The target is a BLUF domain-containing protein from Methylibium.

Target sequence: MTTLSQFLYLSQVRGDKPFETIAEVVAEARRLNAEQSITGVLVFDGAQVCQYVEGEPGAIDALIERLVVDQRHEKLQVLHHGPLPGERRFAGWRLGYLMLDDGGDLTRFDALGGEDAIASFLEQLPWVDLEP

Starting nanobody, numbered sequentially along the chain: QVQLVESGGGLVQAGGSLRLSCAASGITLSRGPSAWYRQDPGKQRALVARISLRGRTKYDDSVKGRFTISRDNAKNTVHLQMNSLKPEDTAVYYCNAFSFKLFAEYWGQGTQVTVSS

Predicted starting complex, target first:
């Protein structure tokens, strides 16, 4: 069995047209993640993204390198990067949308790293609208 | 061409009820989330209620138990039933929806709700 990696991060979309920017990001991500067998979910709230991905360690490392240099977002905060302790949680890669009030649910992740960040993200997921 | 058109606002005495409706064209409301926001003069719009793609609802604490959001998929409308209205509920109410297909959010023109003492 191949040990997979998982990666969770939060970032802010750069610029004054975040929906257009994320539309471009999502179009690229669908293609690349399918080619590299990366599964997970990207959650967008109108200003920020929080993405969970799982896949082969090399593919996840390559994705991280692309994120670090991507000018379309800023304030990249890695919440967790490490081995996936079991089977994949997601069958594919999907976009989620979270309608937020002033409090912003995506900013609740104060804890750095660890399984606490993953657990907190997964607890939010039922409230996220996943693309049909 | 996407349109959200609100109706059902107006003047009502405290303790009364109103039902706001938002009719959508150009998008299918059952394929994305919808919401009602309010705007007081000089303030930013604030969430009142939302309904997810799958029908899950969330409310601002100030309206819980008094307001109900619902979606009629056959008529492609979203509604806000407003009961036990208070003067503090006076605001312009806006319909909001997100489309995954078009990857954009849309807003209605707003409908005035005025609650008199």
């Amino acid at each position: 069995m191949t040990t997979l990696s998982q990666f969770l991060y939060l970032s802010q979309v750069r610029g004054d047209k975040p929906f257009e920017t994320i539309a471009e990001v999502v179009a690229e991500a669908r293609r690349l993640n399918a080619e590299q067998s990366i599964t997970g979910v990207l959650v967008f709230d109108g200003a920020q993204v929080c993405q969970y991905v799982e896949g082969e360690p090399g593919a996840i490392d390559a994705l991280i390198e692309r994120l670090v240099v991507d000018q379309r977002h800023e304030k990249l905060q890695v919440l967790h990067h490490g081995p996936l302790p079991g089977e994949r949680r997601f069958a594919g890669w999907r976009l989620g949308y979270l309608m937020l009030d002033d409090g912003g649910d995506l900013t609740r992740f104060d804890a750095l790293g660890g399984e606490d960040a993953i657990a907190s993200f997964l607890e939010q997921l039922p409230w996220v609208d996943l693309e049909p | 061409q996407v349109q959200l058109v609100e109706s059902g606002g107006g003047l009502v005495q405290a303790g009364g009820s109103l039902r706001l409706s938002c009719a959508a064209s150009g998008i299918t409301l059952s394929r994305g989330p919808s919401a009602w926001y309010r705007q007081d003069p000089g303030k930013q719009r604030a969430l009142v209620a939302r309904i997810s793609l799958r029908g899950r609802t969330k409310y601002d604490d100030s309206v819980k138990g008094r307001f109900t959001i619902s979606r009629d998929n056959a008529k492609n409308t979203v509604h806000l039933q407003m009961n036990s209205l208070k003067p503090e509920d006076t605001a312009v109410y806006y319909c909001n929806a997100f489309s995954f297909k078009l990857f954009a959010e849309y807003w209605g023109q707003g409908t005035q709700v005025t609650v008199s003492s």

All structures and binding changes here are predictions from a computational model, not measurements.

## Candidate 1

Ser34Ile + Phe100Leu alters CDR1 and CDR3 of the starting nanobody, which is the initial reference. Ser34 only grazes the target's Met99, while Phe100 lies against the target's Leu95, Tyr97 and the tail from Asp129 to Pro132.

The change is predicted to hurt binding badly, and the reference stands. The model cannot place the variant reliably. Leucine may be too small to fill the ring's place between strand and tail, though Ser34Ile could also contribute.

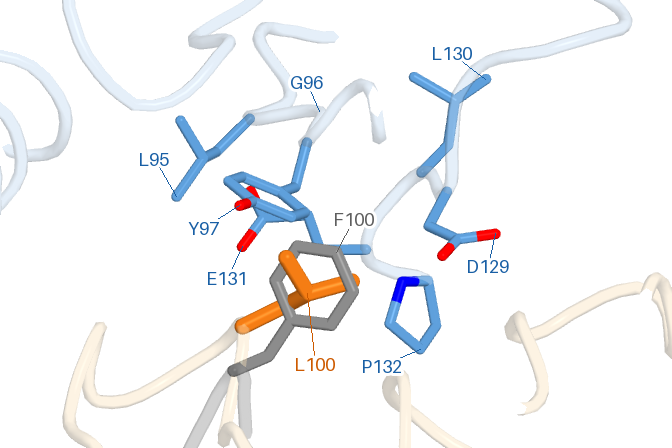
Phe100Leu beside the target's Leu95, Tyr97 and Asp129 to Pro132, with the old side chain gray, the new one orange and the target's residues blue. Here and below, any dashes link polar atoms that lie close in one sampled model; only those that persist from model to model count as bonds in the text.

## Candidate 2

In Pro33Trp + Lys58Tyr, the CDR1 proline sits against the target's Tyr97, Met99 and Asp129, and the CDR2 lysine forms a salt bridge with the target's Asp105.

Benchmarked against the reference, the variant ranks far lower for predicted binding and is dropped. No dependable complex emerges. Tryptophan probably crowds a site that fits a compact proline, and tyrosine cannot keep the charge pair.

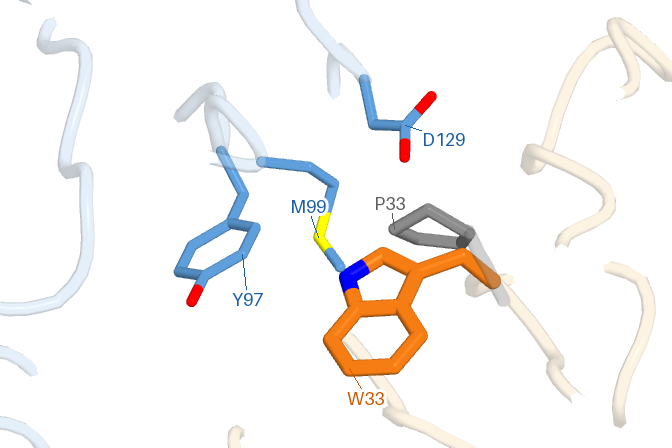
Pro33Trp with the target's Tyr97, Met99 and Asp129.

## Candidate 3

Lys58Ser + Phe98Leu replaces the same salt-bridging lysine and a CDR3 ring that rests on the target's Phe19 and Tyr97.

This variant may well bind much less tightly than the reference, which stays. Its position on the target is uncertain. Leucine offers the target's aromatic rings less flat surface, but that cost cannot be separated from the loss of the lysine's charge.

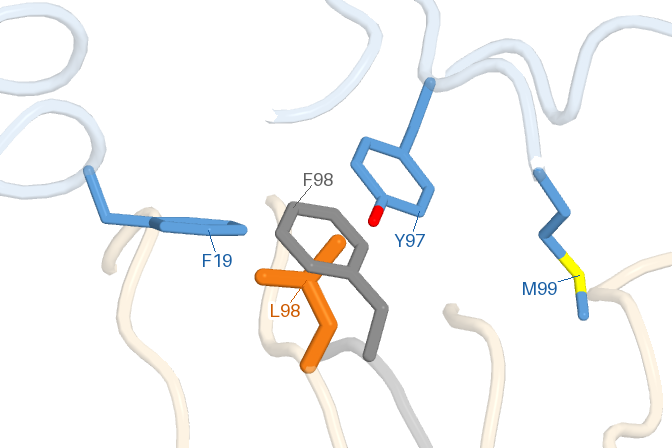
Phe98Leu with the target's Phe19, Tyr97 and Met99.

## Candidate 4

Leu53Ile + Arg56Ile falls within CDR2. Leu53 touches the target's Asp129 and Pro132 and hydrogen-bonds to Asp129 through its own backbone. Arg56 leans on the target's Trp127.

Predicted affinity goes up, and this candidate becomes the reference. Both isoleucines keep the earlier contacts, including the backbone bond, so the contacts do not explain the gain. Branched, nonpolar side chains may steady the loop or suit the proline and tryptophan surfaces, but neither mutation is tested alone.

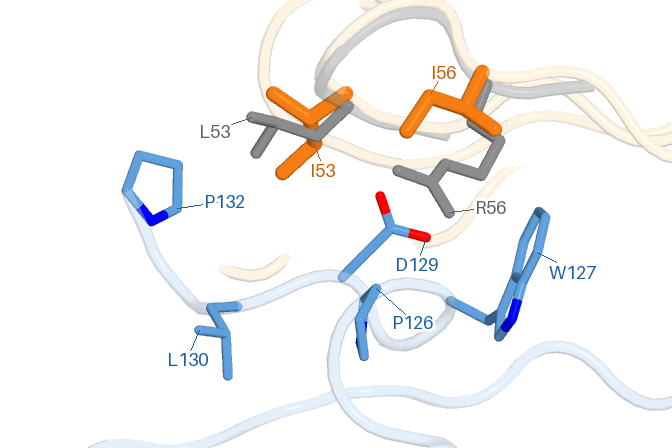
Leu53Ile + Arg56Ile with the target's Trp127, Asp129 and Pro132.

## Candidate 5

Pro33Ala + Arg54Lys changes the proline that meets the target's Tyr97, Met99 and Asp129, along with a CDR2 arginine that just brushes the target's Pro126.

The pair is expected to weaken binding sharply and is not kept. The model finds no convincing arrangement. Since lysine preserves the charge at a marginal contact, suspicion falls on alanine, which gives up proline's ring surface and backbone rigidity.

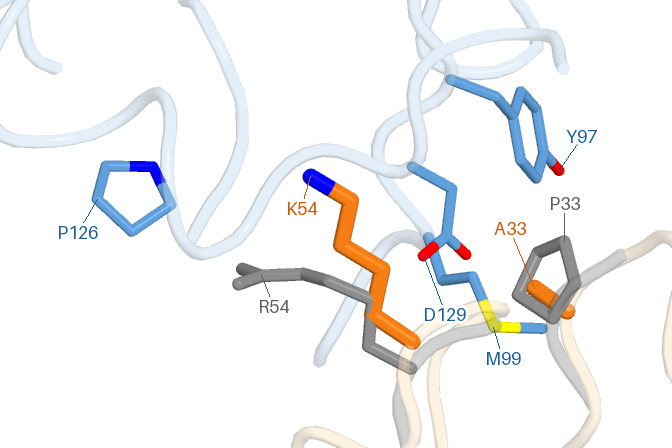
Pro33Ala + Arg54Lys with the target's Tyr97, Met99, Pro126 and Asp129.

## Candidate 6

In Arg31Phe + Ile53Lys, Arg31 of CDR1 touches the target's Pro132. Ile53 lies against both Pro132 and Asp129, with its backbone bonded to the latter.

The change hurts modelled binding severely, so the reference holds. Phe31 finds no lasting partner. Lys53 keeps the backbone bond and adds a hydrogen bond to the backbone of the target's Leu130, but loses the close fit against Asp129 and Pro132. The extra bond may be poor compensation for the nonpolar contact given up at both positions.

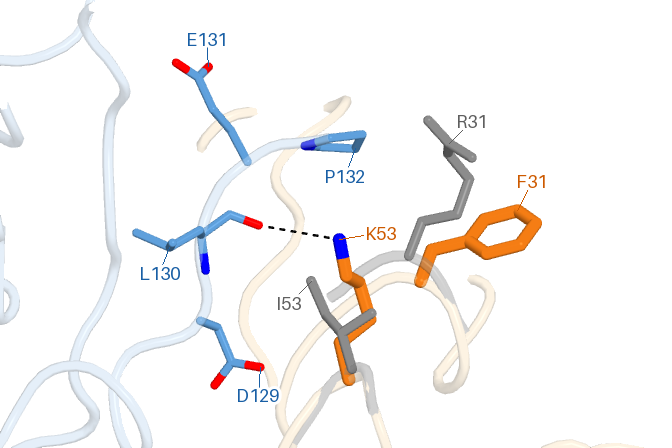
Arg31Phe + Ile53Lys with the target's Asp129 to Pro132.

## Candidate 7

Arg54Gly + Phe103Gly removes two side chains. Arg54 makes glancing contact with the target's Pro126, whereas Phe103 in CDR3 occupies a hydrophobic patch formed by the target's Phe19, Ile22, Ala23, Phe44 and Leu95.

Against the reference, the variant ranks far lower in predicted binding and is set aside. It has no trustworthy docked structure. Glycine would leave the patch uncovered, and both substitutions are likely to loosen their loops.

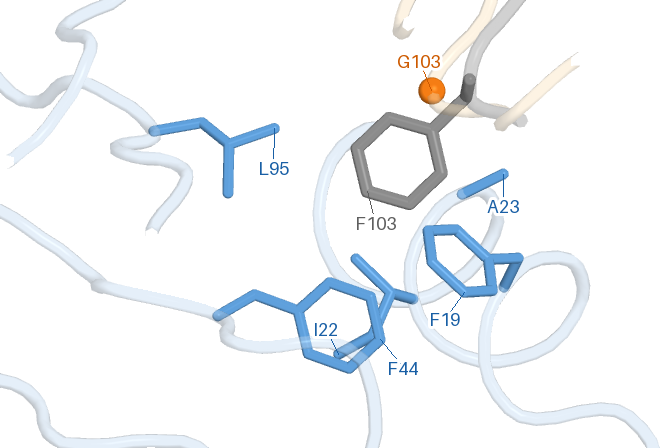
Phe103Gly with the target's Phe19, Ile22, Ala23, Phe44 and Leu95.

## Candidate 8

Phe98Tyr + Phe100Pro changes two CDR3 rings. Phe98 meets the target's Phe19 and Tyr97, and Phe100 spans the target's Leu95 to Tyr97 and Asp129 to Pro132.

The variant is predicted to bind far more weakly, leaving the reference in place. How it would sit is unresolved. Proline removes a broad aromatic surface and constrains the backbone, which could account for the loss, so tyrosine's added hydroxyl cannot be judged here.

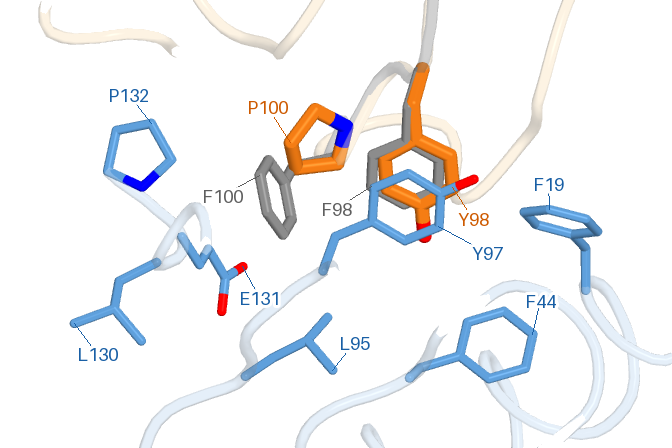
Phe98Tyr + Phe100Pro, overlaid on the reference's pose, with the target's Phe19, Leu95, Tyr97 and Leu130 to Pro132.

## Candidate 9

Arg31Asn + Phe103Ile replaces the arginine beside the target's Pro132 and the ring lying on the target's Phe19, Ile22, Ala23, Phe44 and Leu95.

Predicted affinity rises substantially, and this candidate is the new reference. Asn31 makes no consistent contact. Ile103 keeps the target's Ile22, Ala23 and Leu95, gives up Phe19 and Phe44, and reaches Val26. A compact branched side chain may fit this largely aliphatic helix face better than a ring, although the gain belongs to the pair. Contact from position 31 appears dispensable, which points toward Lys53 as the greater problem in candidate 6.

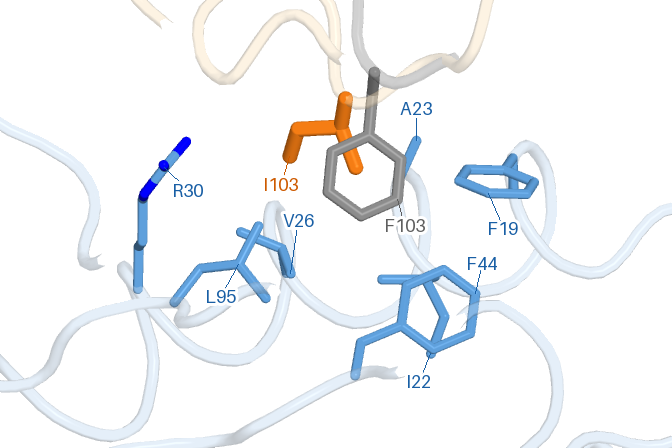
Phe103Ile with the target's Phe19, Ile22, Ala23, Val26, Phe44 and Leu95.

## Candidate 10

Phe98Ile + Glu105Ile alters two CDR3 residues that touch the target's Phe19. Phe98 also contacts the target's Tyr97.

The mutations are expected to weaken binding greatly and are discarded. The model settles on no clear binding mode. As with leucine in candidate 3, an aliphatic residue at 98 may be a poor substitute for ring-to-ring contact. Any effect of removing the glutamate is masked.

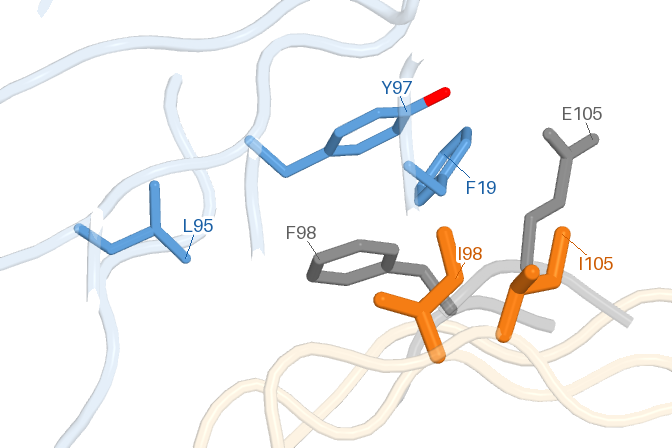
Phe98Ile + Glu105Ile with the target's Phe19, Leu95 and Tyr97.

## Candidate 11

Ser34Ile + Ser52Arg enlarges two serines with only faint contacts, Ser34 with the target's Met99 and Ser52, in CDR2, with the target's Asp129.

The change is predicted to hurt binding, and the reference remains. Ile34 does not engage the target consistently. Arg52 lies along the target's Trp127 and Asp129, hydrogen-bonding to the backbone of the first and forming a salt bridge with the second. These contacts do not explain the decline. Stripping water from the charges may offset their pairing, or Ile34 may disturb CDR1.

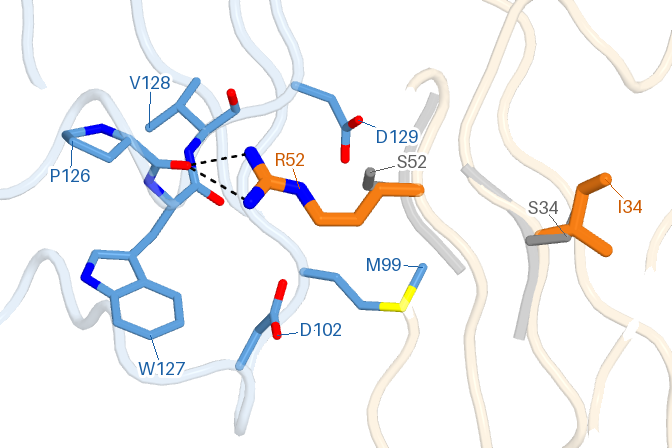
Ser34Ile + Ser52Arg with the target's Met99, Trp127 and Asp129.

## Candidate 12

Pro33Leu + Ile53Glu changes two residues that share the target's Asp129. Pro33 also meets the target's Tyr97 and Met99, while Ile53 supplies the backbone bond and touches the target's Pro132.

Compared with the reference, the variant ranks far lower for computed binding and goes no further. Its placement is unreliable. Glutamate would bring negative charge to an already acidic tail, and leucine, like tryptophan and alanine, probably cannot reproduce proline's shape.

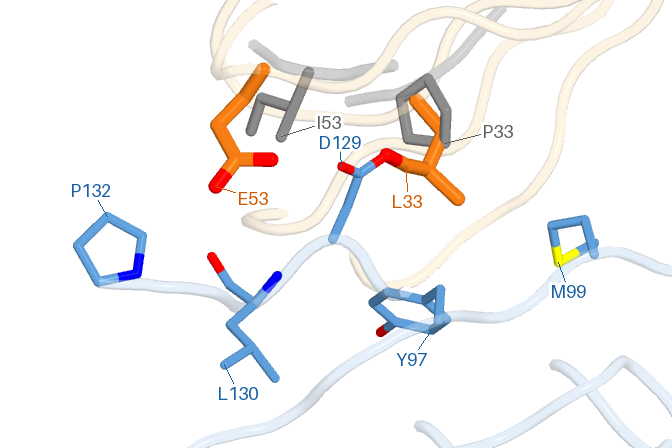
Pro33Leu + Ile53Glu with the target's Tyr97, Met99, Asp129 and Pro132.

## Candidate 13

In Ala35Met + Arg54Tyr, Ala35 of CDR1 sits against the target's Met99. Arg54, in the current reference, hydrogen-bonds to the backbone of the target's Pro126.

This variant may well bind far less tightly, and the reference is unchanged. No credible complex is obtained. Methionine could overfill the space beside Met99, and tyrosine is unlikely to reproduce the arginine's bond.

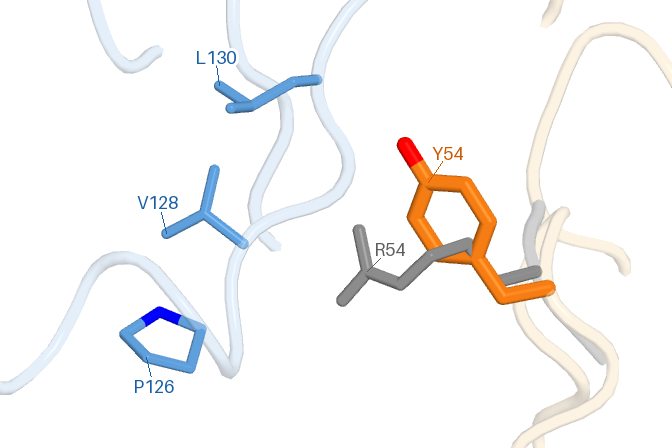
Arg54Tyr, overlaid on the reference's pose, with the target's Pro126, Val128 and Leu130.

## Candidate 14

Phe100Leu + Ile103Leu puts leucine at two CDR3 positions. Phe100 bridges the target's Leu95 to Tyr97 strand and its tail, and Ile103 covers the target's Ile22, Ala23, Val26 and Leu95.

Predicted affinity drops steeply, so neither mutation is retained. The model is again unsure where the nanobody goes. Phe100Leu has now met this result with two different partners, suggesting that hydrophobicity alone is insufficient at 100. Leucine at 103 remains an open question.

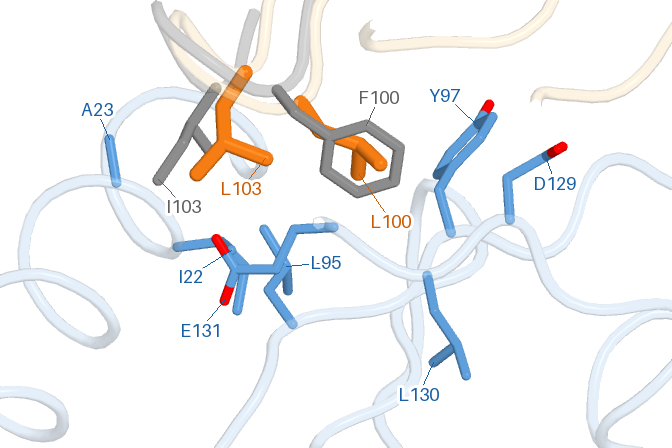
Phe100Leu + Ile103Leu with the target's Ile22, Ala23, Leu95, Tyr97 and Asp129 to Glu131.

## Candidate 15

Phe98Val + Ala104Gly shrinks the ring that contacts the target's Phe19 and Tyr97, plus a CDR3 alanine that scarcely reaches Phe19.

The pair is expected to weaken binding markedly and is not adopted. No well-defined complex results. Valine probably leaves a gap beside the target's rings, and glycine may make CDR3 more mobile. Every replacement of Phe98, including tyrosine, has accompanied a large predicted loss, though always with a second mutation.

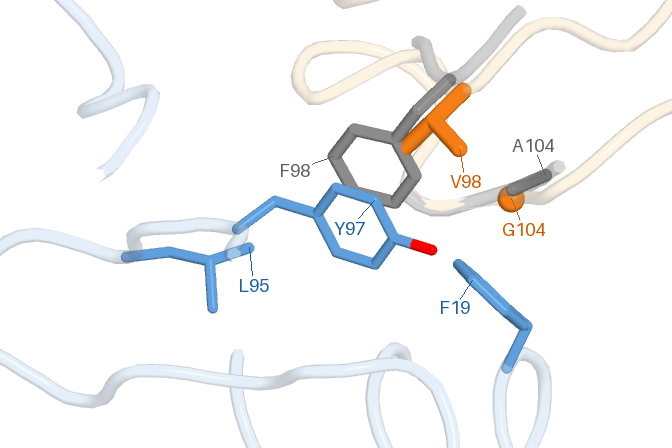
Phe98Val + Ala104Gly with the target's Phe19, Leu95 and Tyr97.

## Candidate 16

Arg54Ser + Phe100His replaces the arginine bonded to the backbone of the target's Pro126 and the ring that links the target's Leu95 to Tyr97 strand with its tail.

The change hurts predicted binding, and the reference stands. Ser54 has no persistent contact. His100 hydrogen-bonds to the side chain and backbone of the target's Asp129 and still touches Glu131 and Pro132, but leaves the strand and Leu130. The nanobody's Pro33 also loses the target's Tyr97, while its Lys58 picks up the target's Trp127.

Unlike the leucine and proline variants at 100, this one keeps a defined pose. A flat ring may preserve the fit, with histidine's polarity favoring the tail at the strand's expense. The missing Arg54 bond could also contribute.

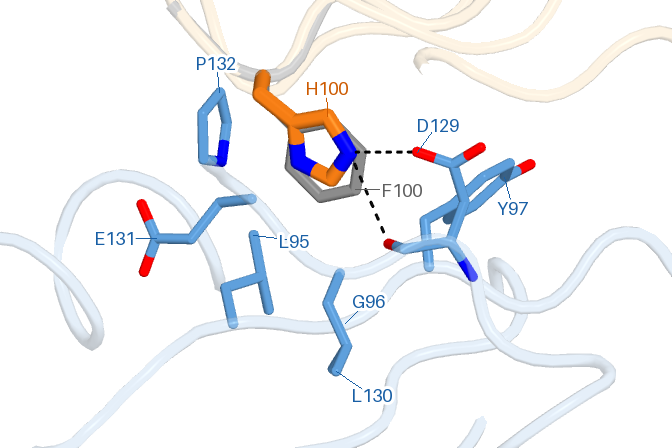
Phe100His with the target's Leu95 to Tyr97 and Asp129 to Pro132.

## What this target wants

The best design overall is candidate 9, carrying Arg31Asn + Leu53Ile + Arg56Ile + Phe103Ile. Its interface is modelled with confidence, and it is predicted to bind far better than the starting nanobody.

Final sequence: QVQLVESGGGLVQAGGSLRLSCAASGITLSNGPSAWYRQDPGKQRALVARISIRGITKYDDSVKGRFTISRDNAKNTVHLQMNSLKPEDTAVYYCNAFSFKLIAEYWGQGTQVTVSS

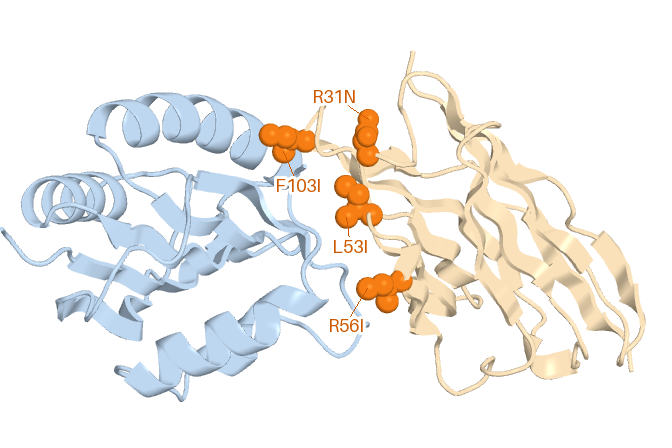
The whole final complex, with the target pale blue, the nanobody pale orange and the side chains that differ from the start as orange spheres.

Because every candidate pairs two mutations, preferences at single positions are inferences. In CDR3, the predictions favor Phe98 against the target's Phe19 and Tyr97, and Phe100 between the target's Leu95 to Tyr97 strand and its tail. They favor a branched aliphatic residue, Ile103, on the target's Ile22, Ala23, Val26 and Leu95.

In CDR1, they favor compact Pro33 and Ala35 beside the target's Met99, with no contact needed from position 31. In CDR2, they favor nonpolar Ile53 against the target's Pro132, its backbone bonded to Asp129, and Arg54 reaching the backbone of Pro126. Ile56 is carried along but has no clear contact in the final model. The nanobody's Leu47, Arg50 and Glu105 touch the target's Asp101, Met99 and Phe19, respectively, with their preferences unresolved.

The predictions argue against replacing Pro33, Phe98 or Phe100, stripping the side chain from 103, enlarging 34 or 35, or putting either charge at 53. Variants that add hydrogen bonds or a salt bridge to the target's acidic tail all rank lower, so close nonpolar fit appears to matter more here.